# Changing a nanobody against a Ycf34 family protein

The target, a Ycf34 family protein: MCICVNCAYVDRCQTYHTVETVHQQPHLSEEPDFEPVHPLINVNLYDHGQGMEWDVVGCESFTEETGRWARLRPGELIPT

The starting binder, a 112-residue nanobody: EVQLVESGGGLVQAGGSLRLSCVASGISIDDGFDAWYRQPPGNERDWVATIADYLSPDADSVKGRFTVSRDNAKNTLYLQMNSLEPEDTATYYCWDKDNNIWGQGTLVTVSS

Predicted starting complex, target first:
Amino acid sequence: MCICVNCAYVDRCQTYHTVETVHQQPHLSEEPDFEPVHPLINVNLYDHGQGMEWDVVGCESFTEETGRWARLRPGELIPT
Amino acid sequence: EVQLVESGGGLVQAGGSLRLSCVASGISIDDGFDAWYRQPPGNERDWVATIADYLSPDADSVKGRFTVSRDNAKNTLYLQMNSLEPEDTATYYCWDKDNNIWGQGTLVTVSS
């Protein structure tokens, strides 16, 4: 589960932008300007190694804003 | 026509270094999700390292010895392999996730 959906920086974050790329999700911003400090990323493999899921499980720059992603994309399902 | 072509494989002594190249044609890889995989003899194809946008994680099995990079002007993906071990012997493949295409592979043999 990616903590970034509840982070104040989710729509500016270079790490989350990369997660969107890996998961083939639309970007919240095309030019993220924030480079977070020490994001911790789990890379989970599936489909015999041809599929991957990136989860940000920690980040020294994490700034809690619960529900921020959902407020930016009302009515949409939170990406996994 | 879309294709990926790896090169740079060969025979190298343990402790040595090699740089692999993957040249893309017909697509751009500069903003994409691209990865290196390897298939050791008699085994399954395993993930080695990925580059996507701002991040490039690698597998625990390579322990930070390998570095992925891109040269956008040449539309080329690189894998710099340092401190090679015999267990790194494999056919190495590049993969572009956006187009779901693989290269043909380049063989790396690491001898003791």

The target site combines a helical stretch (Q14, T15, H17, T18, T21, V22), largely hydrophobic strand residues (I41, V43, L45, Q50, M52, W54) and neighboring loops. The binder meets it with CDR2, parts of CDR1 and CDR3, and several framework residues. Numbering is sequential along each chain, without an antibody scheme. All structures and binding effects here are computed rather than measured. Each step changes the reference, meaning the best design so far.

Step 1. Applied together in CDR2, Y54N and L55T are predicted to be strongly detrimental to binding. In the reference, binder Y54 lies against target Q14, H17 and P32, and its backbone hydrogen-bonds to T18, while binder L55 covers target T15, T18, I41 and W54. Smaller polar residues may give up that packing, but the variant cannot be placed reliably.

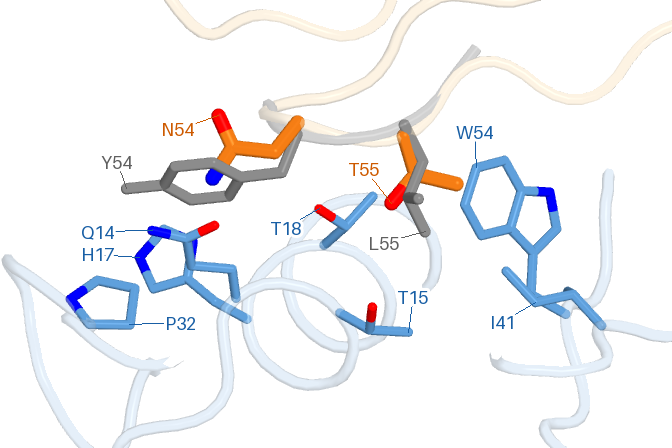
Y54N and L55T near target Q14, T18 and W54, with old side chains gray, new ones orange and target residues blue. Here and below, any dashes link polar atoms that lie close in one sampled model; some don't hold up in repeat predictions, and the text doesn't count them.

Step 2. With Y54H and the CDR3 change K97Q, the target is expected to find the binder a looser partner. Binder K97 originally rests against target Q24. The variant's position is uncertain, and this pair alone cannot show which change is responsible.

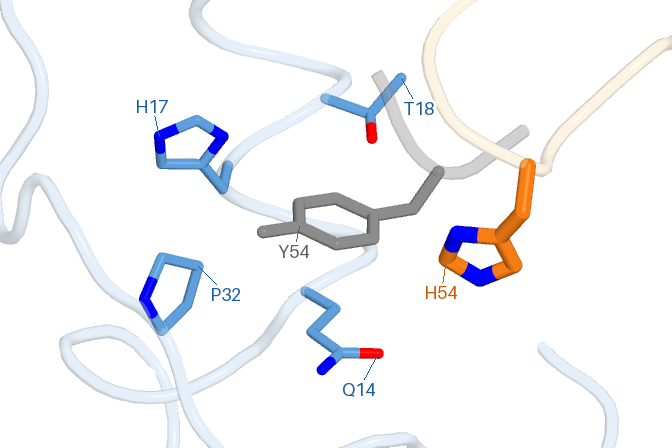
Y54H with target Q14, H17, T18 and P32.

Step 3. In simulations, the variant with Y54V and L55H is predicted to bind far less favorably than the reference. No dependable arrangement emerges. Shrinking the tyrosine while putting a polar ring beside target I41 and W54 plausibly weakens packing.

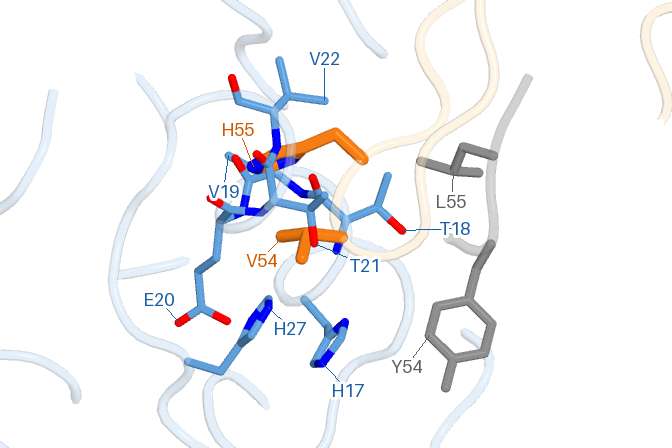
Y54V and L55H laid onto the earlier design's pose, with target H17 through V22 and H27.

Step 4. I'd call Y54H alone a loser for predicted binding. Its new contacts are unresolved, but histidine's smaller, more polar ring apparently cannot stand in for tyrosine. This change could therefore account for step 2.

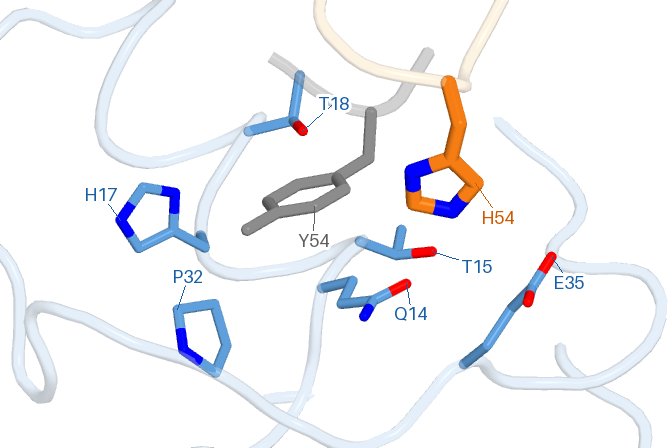
Y54H among target Q14, H17, T18 and P32.

Step 5. G32L, in CDR1, seems to hurt modelled binding badly. Binder G32 only grazes target T21, and the variant has no trustworthy placement, so contacts offer no explanation. The loop may need glycine's small size or flexibility. The starting design remains the reference.

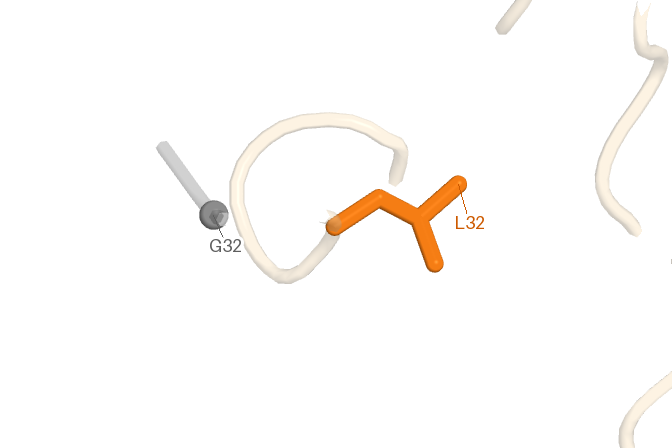
G32L laid onto the earlier design's pose, with no target residue close enough to draw.

Step 6. Should the binder carry P57V in CDR2, its affinity is predicted to rise. Valine touches target V43 and W54, just as proline does. Nearby, binder T50 gains contact with target M52, while binder W47 loses target V43. A branched hydrophobic residue without proline's backbone constraint may settle better against the strands. P57V is carried forward.

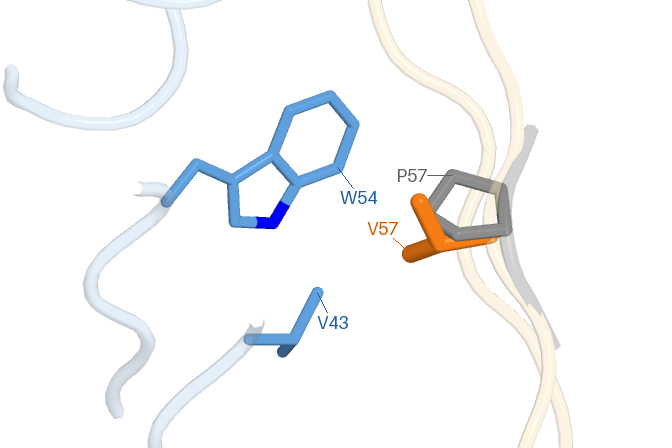
P57V with target V43 and W54.

Step 7. L55Q with the CDR3 change N100F is predicted to be neutral for binding. Binder Q55 hydrogen-bonds to target T15 and lies against T18, I41 and W54, perhaps compensating for leucine's lost hydrophobicity. Binder N100 only brushes target Q50, and F100 finds no lasting contact. Neither change is kept.

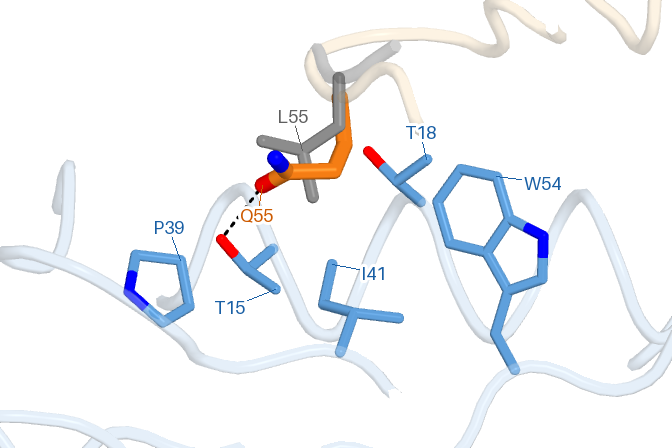
L55Q with target T15, T18, I41 and W54.

Step 8. If D53E in CDR2 and K97R in CDR3 are introduced, the target is expected to find the binder a tighter partner. Binder E53 retains aspartate's hydrogen bonds to target H17 and T21 and adds one to the T18 backbone. Binder K97, in the current reference, bonds to the target's Q50 backbone; R97 instead bonds to the backbone of T21 and V22 and leans on Q24. Longer reach may help at either position, although binder Y54 loses contact with target H17. Both changes enter the reference.

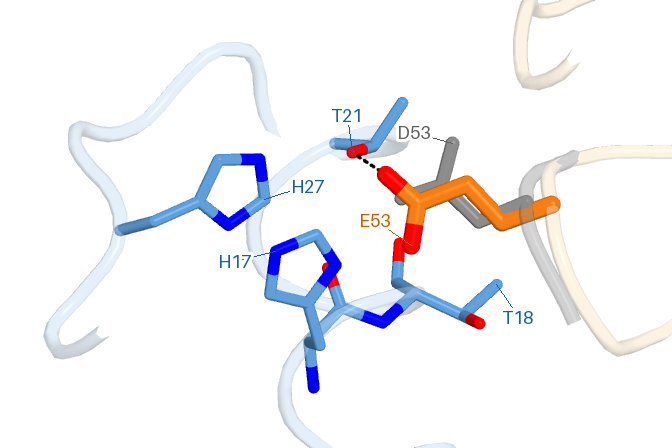
D53E with target H17, T18, T21 and H27.

Step 9. In simulations, the variant with Y54A and R97K is predicted to bind less favorably than the reference. Alanine loses the tyrosine's contacts with target Q14, T18 and P32. Lysine loses arginine's bonds to the target backbone and merely skims Q24, Q50 and G51. Either loss could explain the result.

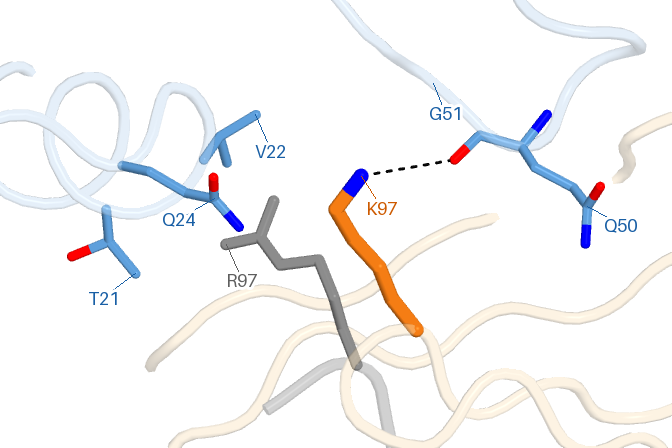
R97K with target T21, V22, Q24 and Q50.

Step 10. I'd call E53L with Y54H a losing pair for predicted binding. Leucine still touches target T18 and T21, but its side chain cannot form glutamate's hydrogen bonds. Binder H54 makes no persistent contact, so both changes may contribute.

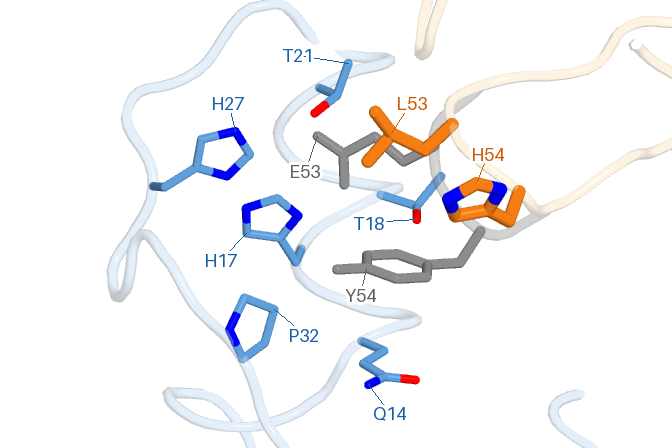
E53L and Y54H with target Q14, H17, T18 and T21.

Step 11. S28I in CDR1 with A52V in CDR2 seems to help modelled binding. Binder residue 28 has no stable target contact before or after. Binder A52 scarcely reaches the target, whereas V52 nestles among its T18, T21, V22 and W54, probably filling space between helix and strand. Binder Y37 also gains contact with target H48, while binder Y54 lets go of target T18 and P32. Both changes are carried forward.

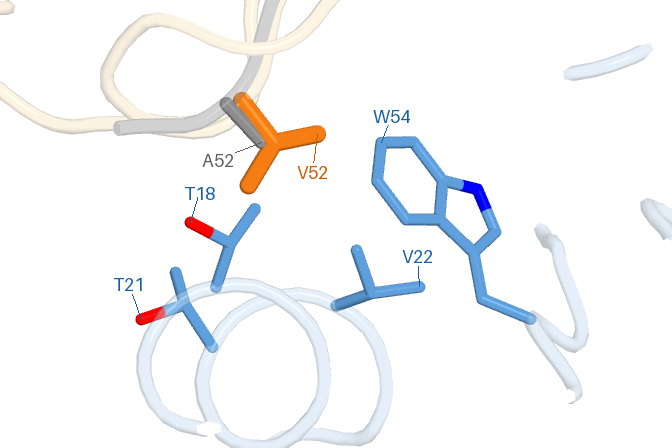
A52V with target T18, T21, V22 and W54.

Step 12. Should the binder carry V52I and L55M, its computed affinity falls. Isoleucine touches the same target residues as valine, and methionine adds target I41 to leucine's partners, but binder F33 loses target V22. Crowding is possible, though the contacts do not clearly explain the decline.

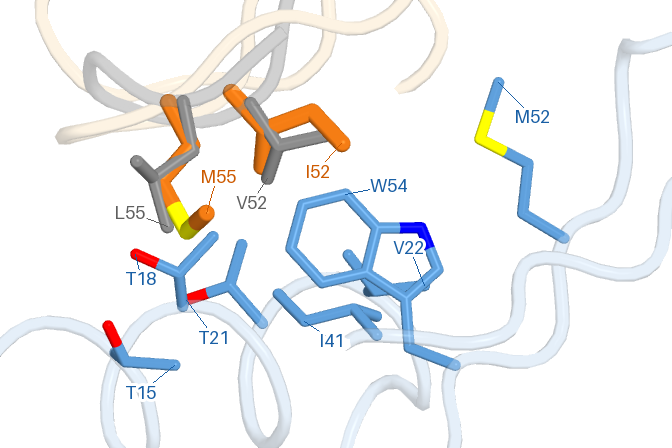
V52I and L55M with target T18, V22, I41 and W54.

Step 13. Applied alone, E53L is predicted to be detrimental to binding. Hydrogen bonds to target H17, T18 and T21 give way to simple packing against T18 and T21. With binder Y54 unchanged this time, the result suggests that this polar patch prefers a hydrogen-bond acceptor.

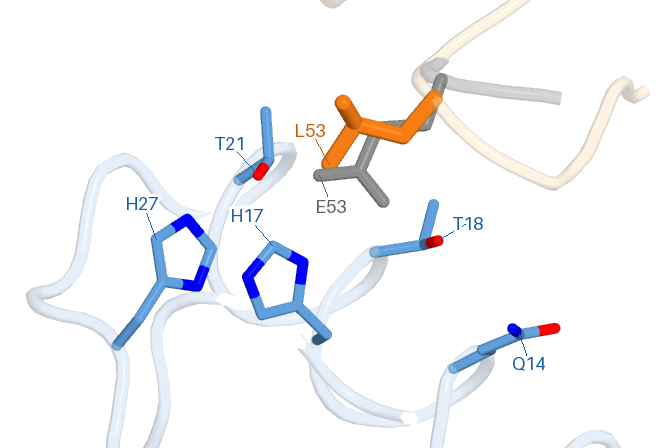
E53L with target H17, T18 and T21.

Step 14. If V52A is engineered in, the target is expected to find the binder a looser partner. Alanine falls back to glancing contact with target T18, V22 and W54. Because binder I28 remains, this reversal isolates the benefit of valine, while any benefit of isoleucine stays unproven.

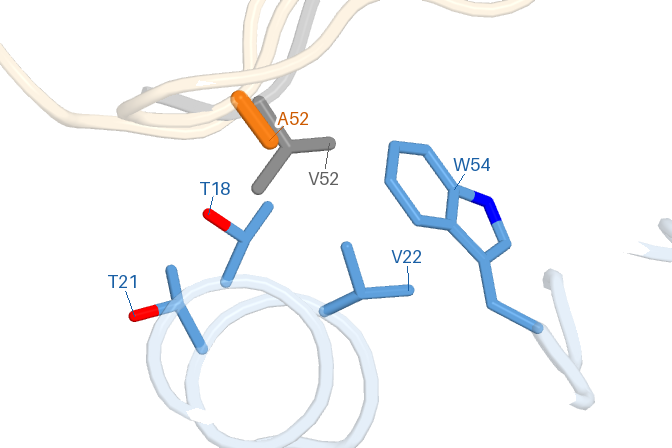
V52A with target T18, T21, V22 and W54.

Step 15. In simulations, the variant with E53R and V57T is predicted to bind less favorably than the reference. Arginine forms a salt bridge with target E31 but abandons the bonds to H17, T18 and T21. Threonine keeps target V43 and W54 and trades M52 for I41, bringing a hydroxyl to a hydrophobic surface. The salt bridge apparently cannot offset the combined costs.

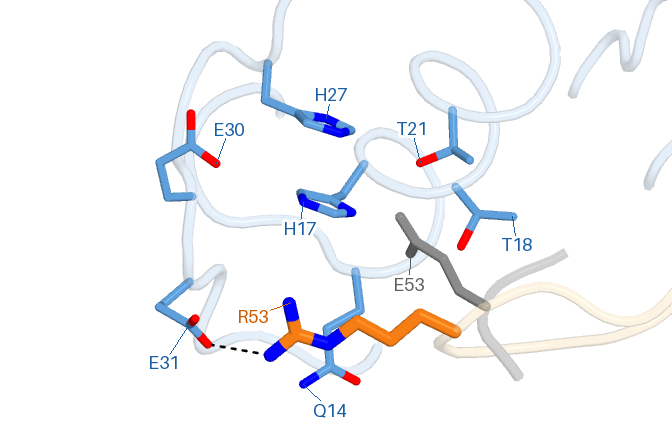
E53R with target H17, T18, T21 and E31.

Step 16. I'd call W95Q, in CDR3, a heavy loser for predicted binding. Tryptophan rests against target Q50, whereas glutamine hydrogen-bonds to it. Meanwhile, binder Y37 loses its packing against target H48 and its bonds to the H48 and Q50 backbone. The large ring may support this neighboring framework contact in a way that one hydrogen bond cannot.

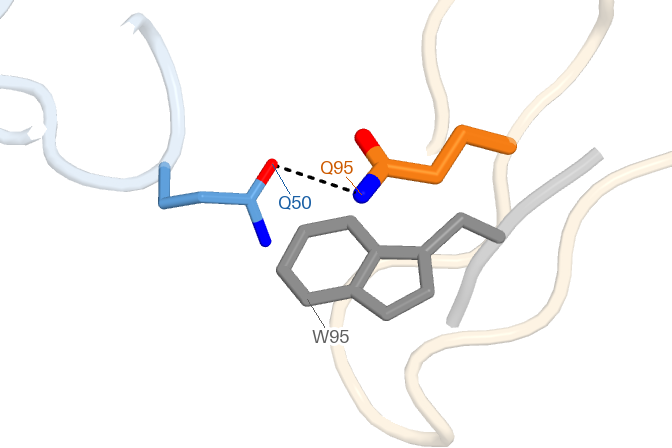
W95Q with target Q50.

The best design is the reference from step 11. It carries S28I, A52V, D53E, P57V and K97R, has a confidently modelled interface, and is predicted to bind far better than the start.

Its sequence: EVQLVESGGGLVQAGGSLRLSCVASGIIIDDGFDAWYRQPPGNERDWVATIVEYLSVDADSVKGRFTVSRDNAKNTLYLQMNSLEPEDTATYYCWDRDNNIWGQGTLVTVSS

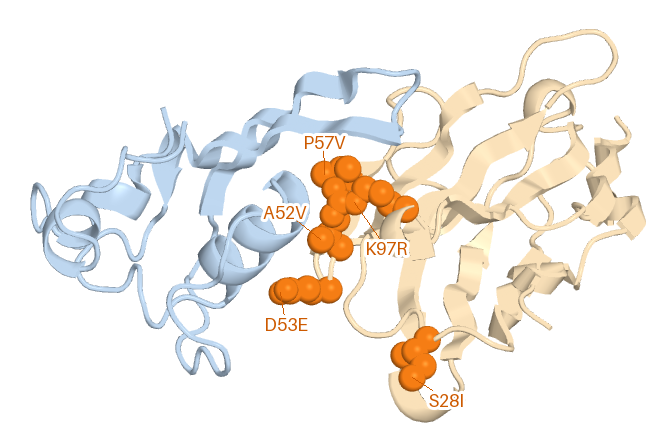
The final complex, with the target pale blue, the binder pale orange and side chains that differ from the start as orange spheres.

For this target, the predictions favor a CDR2 that pairs compact hydrophobic residues with a polar anchor. Valine at binder position 52 fits between the target's helix and W54, and valine at 57 covers target V43, M52 and W54. Glutamate at 53 supplies hydrogen bonds to target H17, T18 and T21. Leucine suits binder position 55, where glutamine also appears tolerated.

Beyond CDR2, the predictions favor tryptophan at binder position 95, against target Q50, and arginine at 97, reaching the target's T21 and V22 backbone, although arginine's effect is never isolated. Binder F33, Y37, W47 and T50 also carry the interface, but no step varies them.

The predictions argue against leucine at binder position 32 or 53, alanine at 52 and glutamine at 95. They also favor keeping binder Y54: every variant replacing it fares worse, even though its contacts fade in the final design. Avoid judging a change by a new hydrogen bond or salt bridge without checking which existing contacts it displaces.